Researcher: One tyrosine stands out on this target. It is a broad aromatic ring near the end of a helix, on a face built mostly of leucines and alanines, with several acidic side chains around it. The target is the HTH arsR-type domain-containing protein from Dictyobacter kobayashii, and ArsR-type proteins are typically DNA-binding transcription regulators. The binder is a 78-residue minibinder. Here are the two chains.

Target sequence: MDASQIATLFSMLSDPTRLQVLHALLYAPTGELCVCDLAAGLGRDDTTISHQLRVLRQHKVVAMRKVGRVVYYRLVDEHIRQLLCMGQDHIQEEHVSGGTLDREVLQ

Starting binder sequence: QLRPIESRAEVTLEGKTYRLTLLYFPAFQAYFFHSDRPPNDEPPIQLGIRFDPERDRFLTRSEQRGRRWQVITLRILQ

The two are predicted to dock like this:
Amino acid sequence: MDASQIATLFSMLSDPTRLQVLHALLYAPTGELCVCDLAAGLGRDDTTISHQLRVLRQHKVVAMRKVGRVVYYRLVDEHIRQLLCMGQDHIQEEHVSGGTLDREVLQ
Amino acid sequence: QLRPIESRAEVTLEGKTYRLTLLYFPAFQAYFFHSDRPPNDEPPIQLGIRFDPERDRFLTRSEQRGRRWQVITLRILQ
């Protein structure tokens, strides 16, 4: 296992805008969204969203599909979905199941 | 919360009314919707919705509709 590659993967999640893009894709009913829809919904400029998607695609976190002139993005595979879901579930579990004790242990 | 909140809503856009599932992401104050029953035989739509607090109105834009910002009426069902 290459620790550098895994560290790079997690670094993709550290940016607030990239995380917002990933969560929108996670819950997209069709499984994919284009730049225009992401920008509109997230309240960001198209250029900002396009840049984040380019970075995510370069690191194999999202994949693109062209339909005519429109480019759609989706999470690349189920592992990325599971990673996002586990992070979300962990935060909610800590909130529900007594996060004070867990917080003390981790600090 | 990172999980979106789902609501049923009607959106009026360019004189057409769509019944949709509205997804609201509280953590980053974002709105998306997906039309699950388009009028006639049109394909389902999926759009981002932006709220403009200065004018107290919702806006949308999509590749399919020419990328121009359009004012929409949003009504939560219930």

What meets that tyrosine at the outset?

Modeller: It is the target's Tyr27, and the binder's Arg3, Pro4 and Phe25 all lie against it. Further along, the binder's Phe32 fills a greasy patch around the target's Leu38 and Leu42, and its Arg61 pairs with the target's Asp46. Every pose and every binding effect discussed here is a computed prediction; nothing has been measured.

Researcher: Start with Phe25, on the binder's second strand. What does p.Phe25Leu do?

Modeller: It is predicted to weaken binding, so the starting design remains the current lead. Phe25 rests on the target's Ala24 and Tyr27, whereas the model can't settle where Leu25 goes. Leucine is greasy too, but it has no flat ring to lay against Tyr27, which may be the cost.

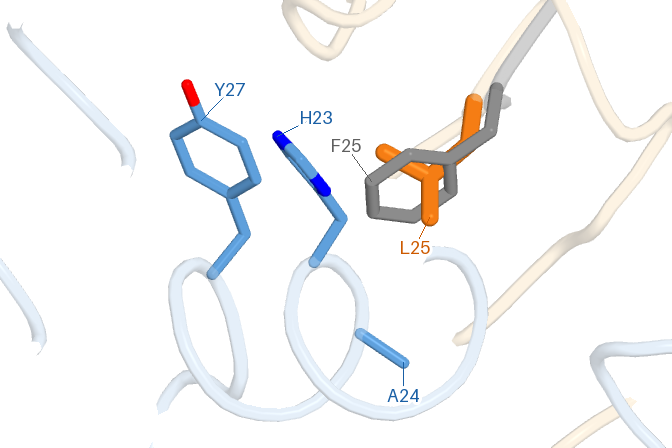
Close-up of p.Phe25Leu, with the old side chain in gray, the new one in orange, and the target's His23, Ala24 and Tyr27 in blue. Dashes in these pictures mark polar contacts in a single prediction; the discussion ignores those that don't recur across predictions.

Researcher: Next is a pair on strand 4, p.Leu47Gln/p.Arg50Lys.

Modeller: This round is predicted to leave binding about where it was, and neither mutation is kept. Residue 47 grazes the target's Asp37 before and after. Arg50 hydrogen-bonds through its side chain to the backbone of the target's Ala39 and Arg44, while Lys50 only brushes Ala40. Those lost contacts suggest a penalty that the prediction doesn't show, and the contacts don't say why.

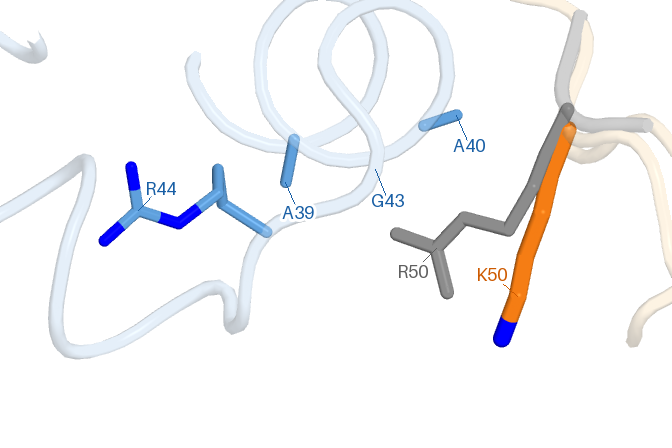
Close-up of p.Arg50Lys beside the target's Ala39, Ala40, Gly43 and Arg44.

Researcher: Now p.Phe28Trp/p.His34Phe, one in a loop and one on strand 3.

Modeller: Together they are predicted to bind better, and the double mutant becomes the current lead. Trp28 stays on the target's Gln20 and His23 but leaves Leu42. His34 touched only Pro29; Phe34 covers Ala28, Pro29 and Leu33. A greasier ring probably suits that patch, though this round can't divide the credit between the two.

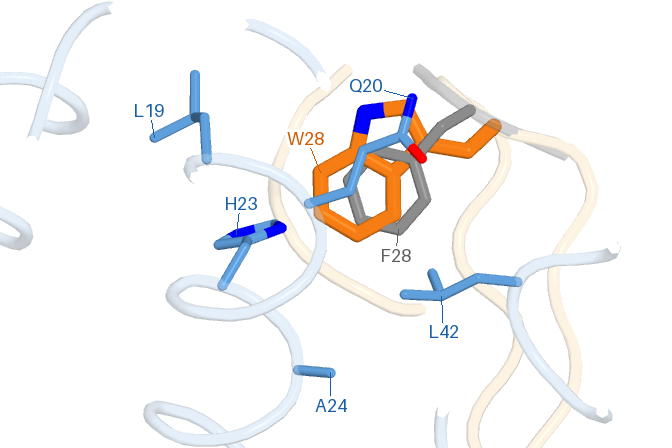
Close-up of p.Phe28Trp with the target's Leu19, Gln20, His23, Ala24 and Leu42.

Researcher: Back to position 47, this time with a charge: p.Leu47Arg.

Modeller: This one is predicted to boost binding greatly, and it is carried forward. Oddly, Arg47 only grazes the target's Asp37, just as Leu47 did. Opposite charges so close may still attract, which is an inference. Nearby, the binder's Arg61 gains a hydrogen bond to the backbone of the target's Cys36, and Arg67 settles against Cys36 as well.

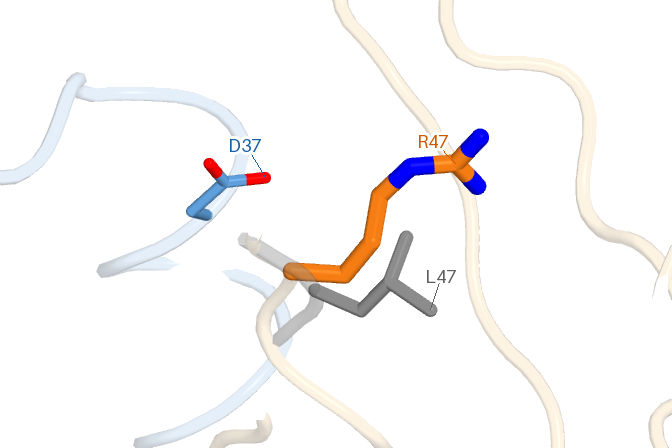
Close-up of p.Leu47Arg near the target's Asp37.

Researcher: What about p.Phe32Lys/p.Glu63Asn, on strand 3 and in a loop?

Modeller: Binding is predicted to be much worse, so the current lead stands. Phe32 touches the target's Ala24, Leu33, Leu38, Gly41 and Leu42; Lys32 keeps only the last two. Asn63 loses Glu63's contact with Val70, and the whole binder shifts in the model. Putting a charge into a greasy pocket is a likely cause, but the two changes can't be separated.

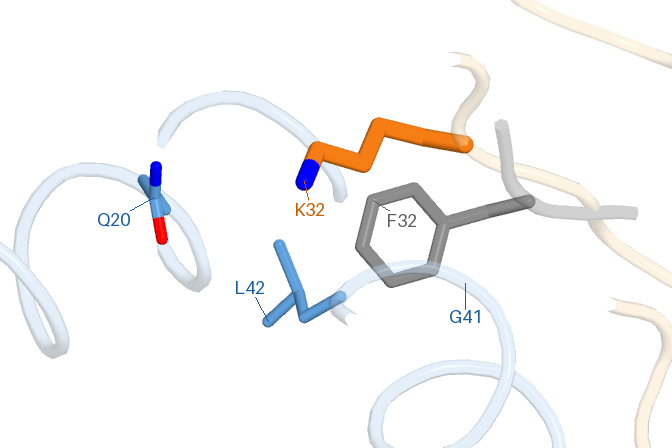
Close-up of p.Phe32Lys, the old binder laid onto the new pose, with the target's Gln20, Gly41 and Leu42.

Researcher: Then take position 63 alone, with p.Glu63Asp.

Modeller: That is predicted to diminish binding, and Glu63 stays. Glu63 lies along the target's Val70, while Asp63 only skims Cys36. The charge is unchanged, so the shorter side chain is the probable culprit. Arg67 also loses its salt bridge with the target's Asp46, although the binder's Gln64 picks up a hydrogen bond to Tyr72.

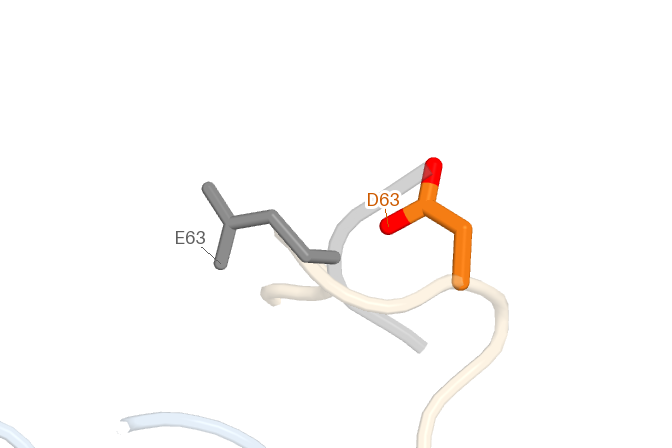
Close-up of p.Glu63Asp, the old binder laid onto the new pose, with no target residue close enough to be drawn.

Researcher: Try removing two arginines at once: p.Arg47Phe/p.Arg61Gln.

Modeller: The pair is predicted to bind much more weakly, and it is dropped. Gln61 still touches the target's Cys36 and hydrogen-bonds to its backbone, but the salt bridge with Asp46 becomes a plain hydrogen bond. Phe47 grazes Asp37 without any charge. Losing two positive charges beside acidic residues fits the result, with the shares unknown.

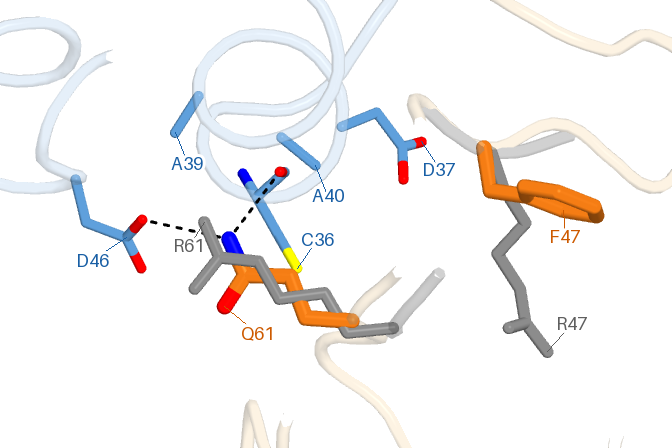
Close-up of p.Arg47Phe/p.Arg61Gln with the target's Cys36, Asp37, Ala39, Ala40 and Asp46.

Researcher: And p.Glu6Arg, on the first strand?

Modeller: Binding is predicted to stay essentially unchanged, and the mutation isn't adopted. Neither Glu6 nor Arg6 holds any lasting contact with the target. Even a full reversal of charge seems to matter little here, presumably because the site is remote from the interface.

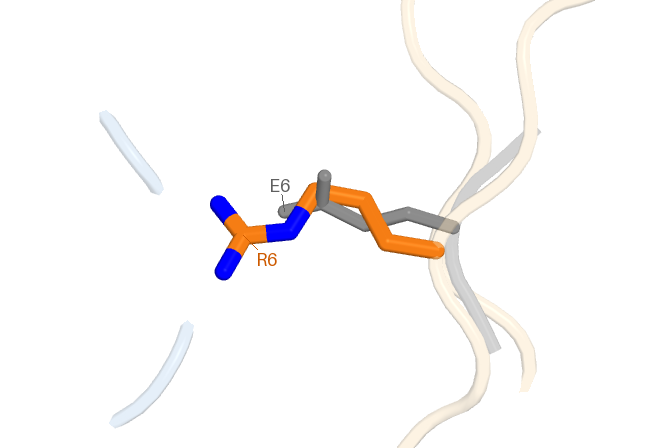
Close-up of p.Glu6Arg, with no target residue near enough to be drawn.

Researcher: What follows from p.Pro4Arg/p.Ile49Glu, in a loop and on strand 4?

Modeller: A large loss: the pair is predicted to bind far worse than the current lead, which is kept. Pro4 sits against the target's Tyr27, and Ile49 skims Ala40 and Gly41. The model places neither Arg4 nor Glu49 with any confidence. Both swaps put charge where the neighbors are largely nonpolar, a plausible reason that still leaves the blame shared.

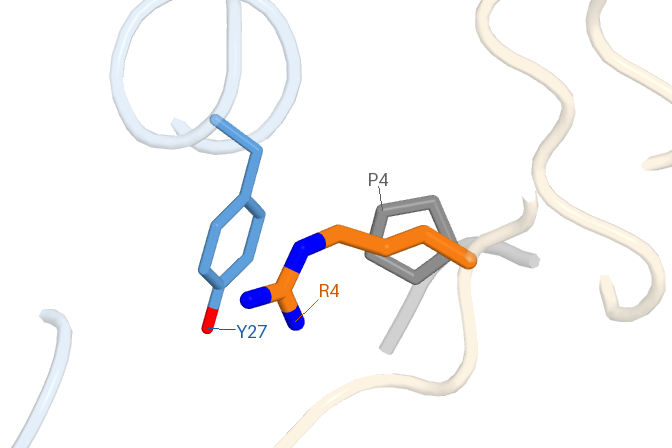
Close-up of p.Pro4Arg with the target's Tyr27.

Researcher: Now p.Trp28Tyr/p.Arg47Leu.

Modeller: It is predicted to weaken binding severely, so both positions revert. Tyr28 keeps Trp28's contacts with the target's Gln20 and His23 and even adds a hydrogen bond to His23. Leu47 still grazes Asp37, but Arg61 and Arg67 lose their contacts with Cys36. The missing charge at 47 is the likelier suspect, though this round doesn't isolate it.

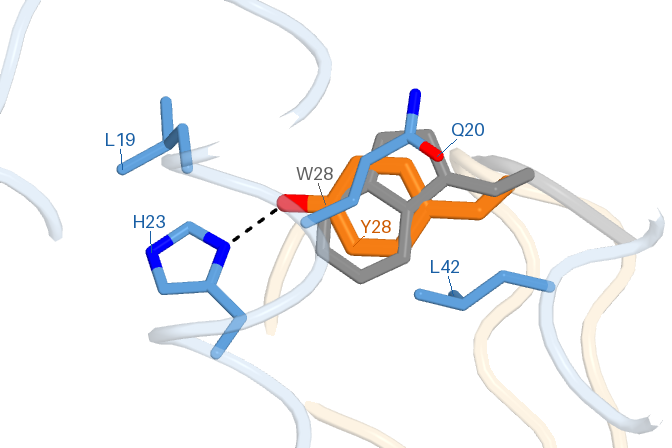
Close-up of p.Trp28Tyr with the target's Leu19, Gln20, His23 and Leu42.

Researcher: Does the pocket accept a smaller greasy residue, in p.Phe32Leu/p.Gln46His?

Modeller: With both mutations, the design is predicted to bind much more weakly, and the current lead holds. Leu32 reaches the target's Ala24 and Gly41 but misses Leu33, Leu38 and Leu42. Gln46 gives up its hydrogen bonds to Thr30 and to the backbone of Glu32, and His46 bonds to Asp37 instead. The pose moves too. Leucine may simply be too small for the pocket, but His46 could share the fault.

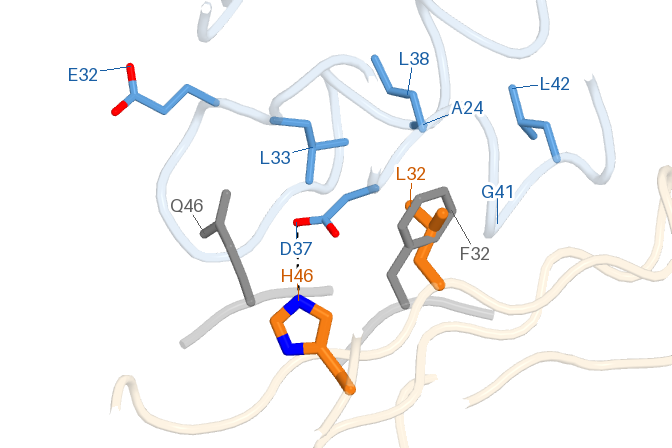
Close-up of p.Phe32Leu/p.Gln46His with the target's Ala24, Glu32, Leu33, Asp37, Leu38, Gly41 and Leu42.

Researcher: Consider p.Gln1Ser/p.Leu20Gly, at the chain's start and on strand 2.

Modeller: The pair is predicted to strengthen binding by a wide margin, and both mutations enter the current lead. Neither position has a stable target contact before or after. The one gain listed at the interface is a hydrogen bond from the backbone of the binder's Gly48 to the target's Asp37. That hardly accounts for so large an effect, so the cause stays open, as does each mutation's share.

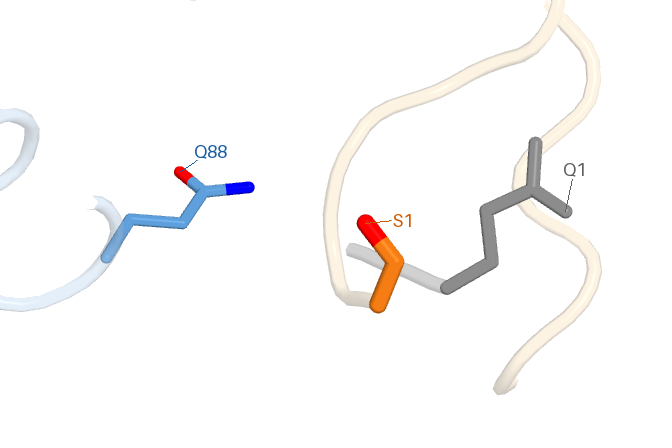
Close-up of p.Gln1Ser with the target's Gln88.

Researcher: What happens with p.Leu23Val/p.Arg50Val?

Modeller: The double change is predicted to bind worse, and it is set aside. Val23 trades the target's Tyr27 for Pro29. Arg50's side chain hydrogen-bonds to the backbone of Ala39 and Ala40 and lies on Gly43; Val50 merely brushes Ala40. Valine can't form those side-chain hydrogen bonds, a reasonable explanation, although Val23 may contribute.

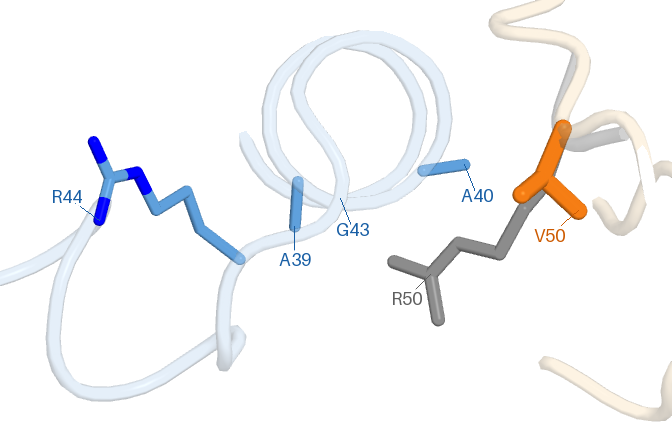
Close-up of p.Arg50Val with the target's Ala39, Ala40, Gly43 and Arg44.

Researcher: Strip the loop's ring away entirely, then: p.Trp28Ala.

Modeller: No real change in binding is predicted, and Trp28 is retained. Ala28 still touches the target's Gln20 but loses His23, while Arg61 gains a contact with Ala40. The big ring seems to earn little in this lead. That hints that Phe34 mattered more when the two arrived together, though it doesn't prove it.

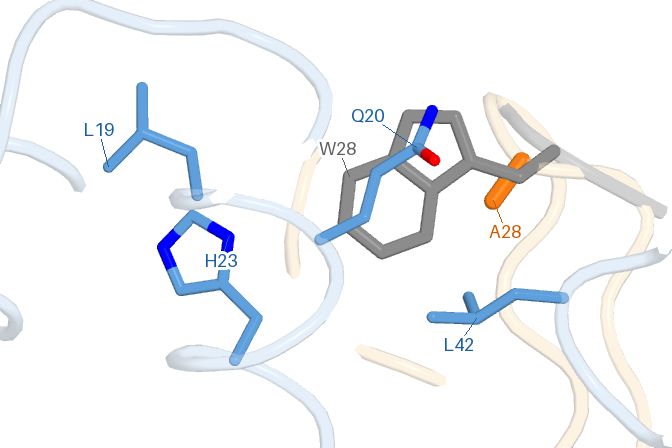
Close-up of p.Trp28Ala with the target's Leu19, Gln20, His23 and Leu42.

Researcher: And the gentlest change to the pocket residue, p.Phe32Tyr?

Modeller: It is predicted to diminish binding, so Phe32 remains. Tyr32 holds on to the target's Ala24, Leu33, Leu38 and Gly41 and gains a hydrogen bond to the backbone of Leu38, yet it loses Leu42. The added hydroxyl is polar in a greasy setting, and its new bond apparently doesn't repay that.

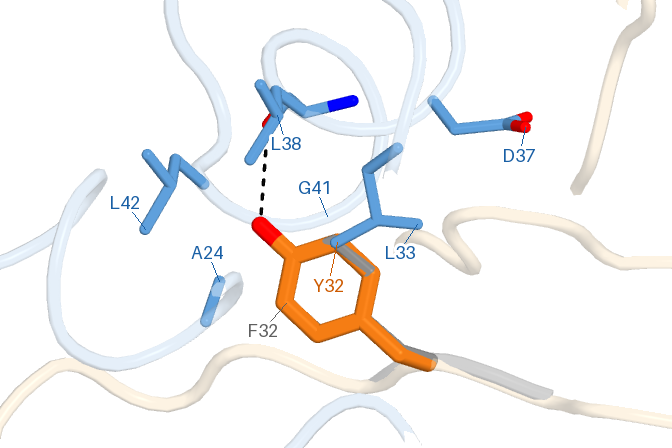
Close-up of p.Phe32Tyr with the target's Ala24, Leu33, Asp37, Leu38, Gly41 and Leu42.

Researcher: Next, p.Arg47His/p.Arg67Leu, on strand 4 and in a loop.

Modeller: These two are predicted to weaken binding, and neither is kept. Leu67 stays on the target's Cys36 but forfeits the salt bridge with Asp46. His47 grazes Asp37, as Arg47 does. Less positive charge next to two acids is the natural reading, with the split between them unresolved.

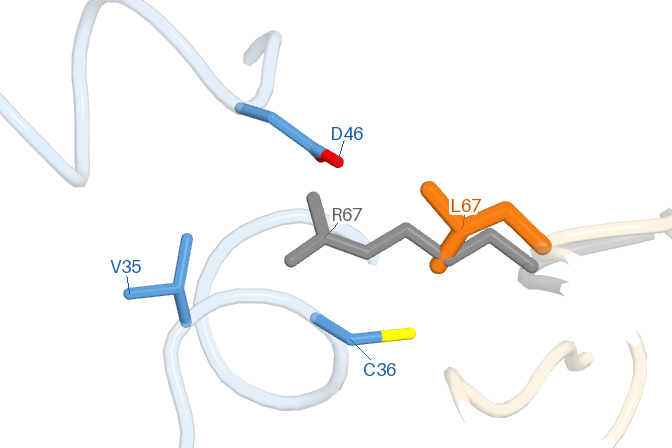
Close-up of p.Arg67Leu with the target's Val35, Cys36 and Asp46.

Researcher: Can p.Arg47Leu by itself settle position 47?

Modeller: Largely. Alone, it is predicted to bind more weakly than the current lead, so Arg47 stays. Leu47 grazes the target's Asp37 just as before, but Arg61 loses its hydrogen bond to the backbone of Cys36, and Arg67 drops its contacts with Cys36 and Asp46. This mirrors the gain when arginine first came in, and it supports a role for the charge.

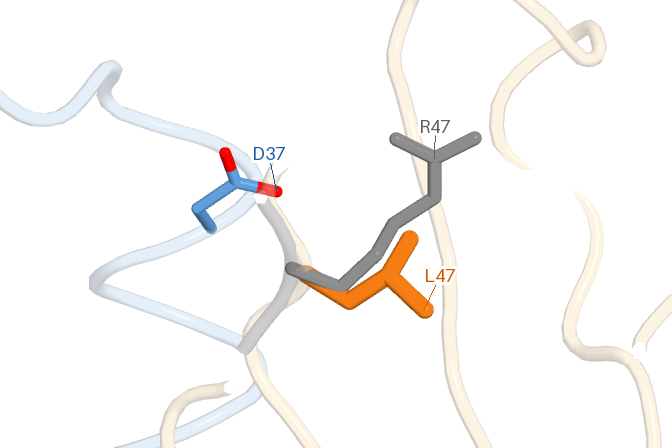
Close-up of p.Arg47Leu near the target's Asp37.

Researcher: What of p.Arg3Asn/p.Ile49Gln?

Modeller: The combination is predicted to bind far more weakly, and it goes no further. Asn3 keeps hydrogen bonds to the target's Tyr27 and Gln92 and adds one to Gln88, but it can't replace Arg3's salt bridge with Asp89. Gln49 skims Ala40 and Gly41 much as Ile49 does. Elsewhere, Gln46 loses its bonds to Thr30 and Glu32. The lost charge probably hurts, but Gln49 isn't cleared.

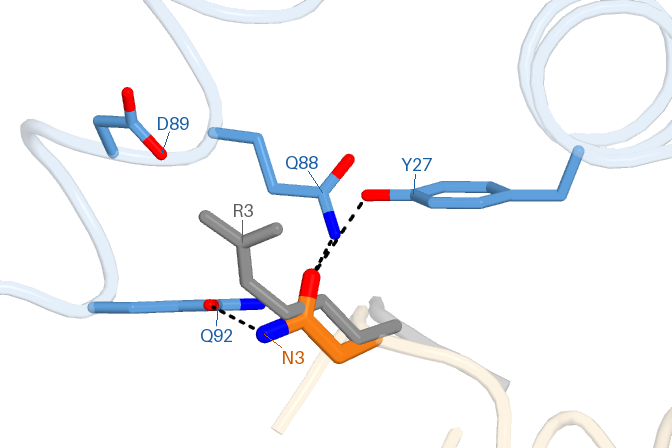
Close-up of p.Arg3Asn with the target's Tyr27, Gln88, Asp89 and Gln92.

Researcher: And p.Phe25Arg/p.Arg50Thr, on strands 2 and 4?

Modeller: Binding is predicted to be worse, and the current lead is unchanged. Phe25 covers the target's His23, Ala24 and Tyr27, while Arg25 finds no stable contact. Thr50 keeps the hydrogen bond to the backbone of Ala40 but not the one to Ala39. Swapping a greasy ring for a charge is the simplest explanation, with Thr50 a possible accomplice.

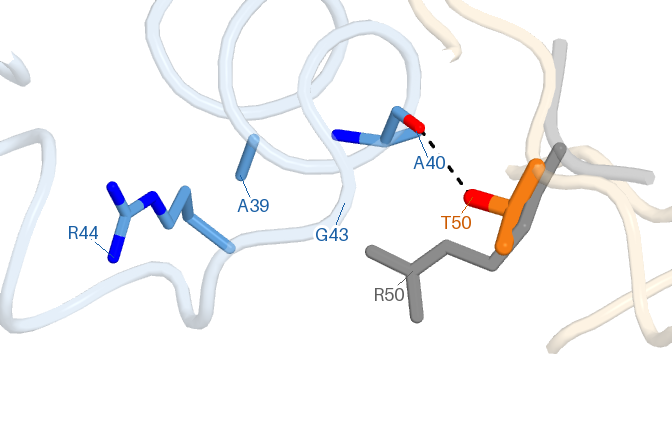
Close-up of p.Arg50Thr with the target's Ala39, Ala40, Gly43 and Arg44.

Researcher: So which design comes out on top?

Modeller: The best is the start plus p.Gln1Ser/p.Leu20Gly/p.Phe28Trp/p.His34Phe/p.Leu47Arg, and it is predicted to bind much more tightly than the start.

Final binder sequence: SLRPIESRAEVTLEGKTYRGTLLYFPAWQAYFFFSDRPPNDEPPIQRGIRFDPERDRFLTRSEQRGRRWQVITLRILQ

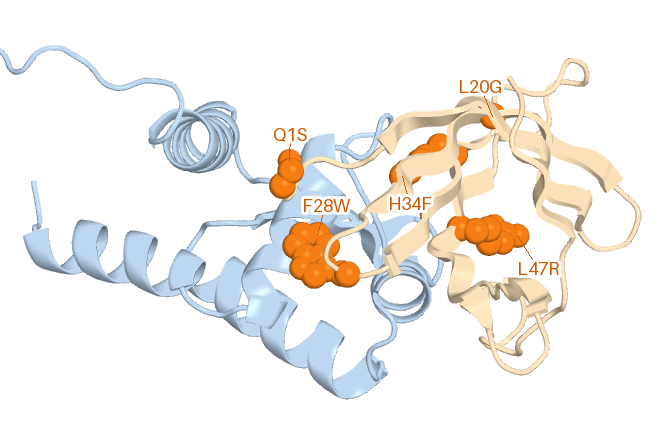
The whole final complex, target in pale blue and binder in pale orange, with the side chains that differ from the start as orange spheres.

Researcher: What does this target want from a binder?

Modeller: The predictions favor a greasy, aromatic center with positive charge around it. Position 32 wants phenylalanine against the target's Ala24, Leu33, Leu38, Gly41 and Leu42: tyrosine alone is predicted to be worse, and lysine and leucine appear only in pairs that do badly. Position 25 also wants phenylalanine, facing Tyr27. Phe34 suits the patch from Ala28 to Leu33, but it arrived with Trp28, and position 28 later tolerates alanine.

Around that center, arginine at 47, near Asp37, has the firmest support, since it helps when added alone and costs when removed alone. Arg61 and Arg67 beside Asp46, and Arg3 beside Asp89, look valuable for the same reason, though each was tested only with a partner. Arg50 is less certain: valine and threonine appear in weaker pairs, while lysine appears in a neutral one. At 63, glutamate's length matters as well as its charge.

What to avoid is charge or extra polarity in the greasy center, and loss of positive charge beside the acids. Pro4 and Ile49 are best left alone too, although polar replacements there were tried only in pairs. Finally, Ser1 and Gly20 are a reminder that a large predicted gain can come from residues that don't touch the target, for reasons the contacts don't reveal.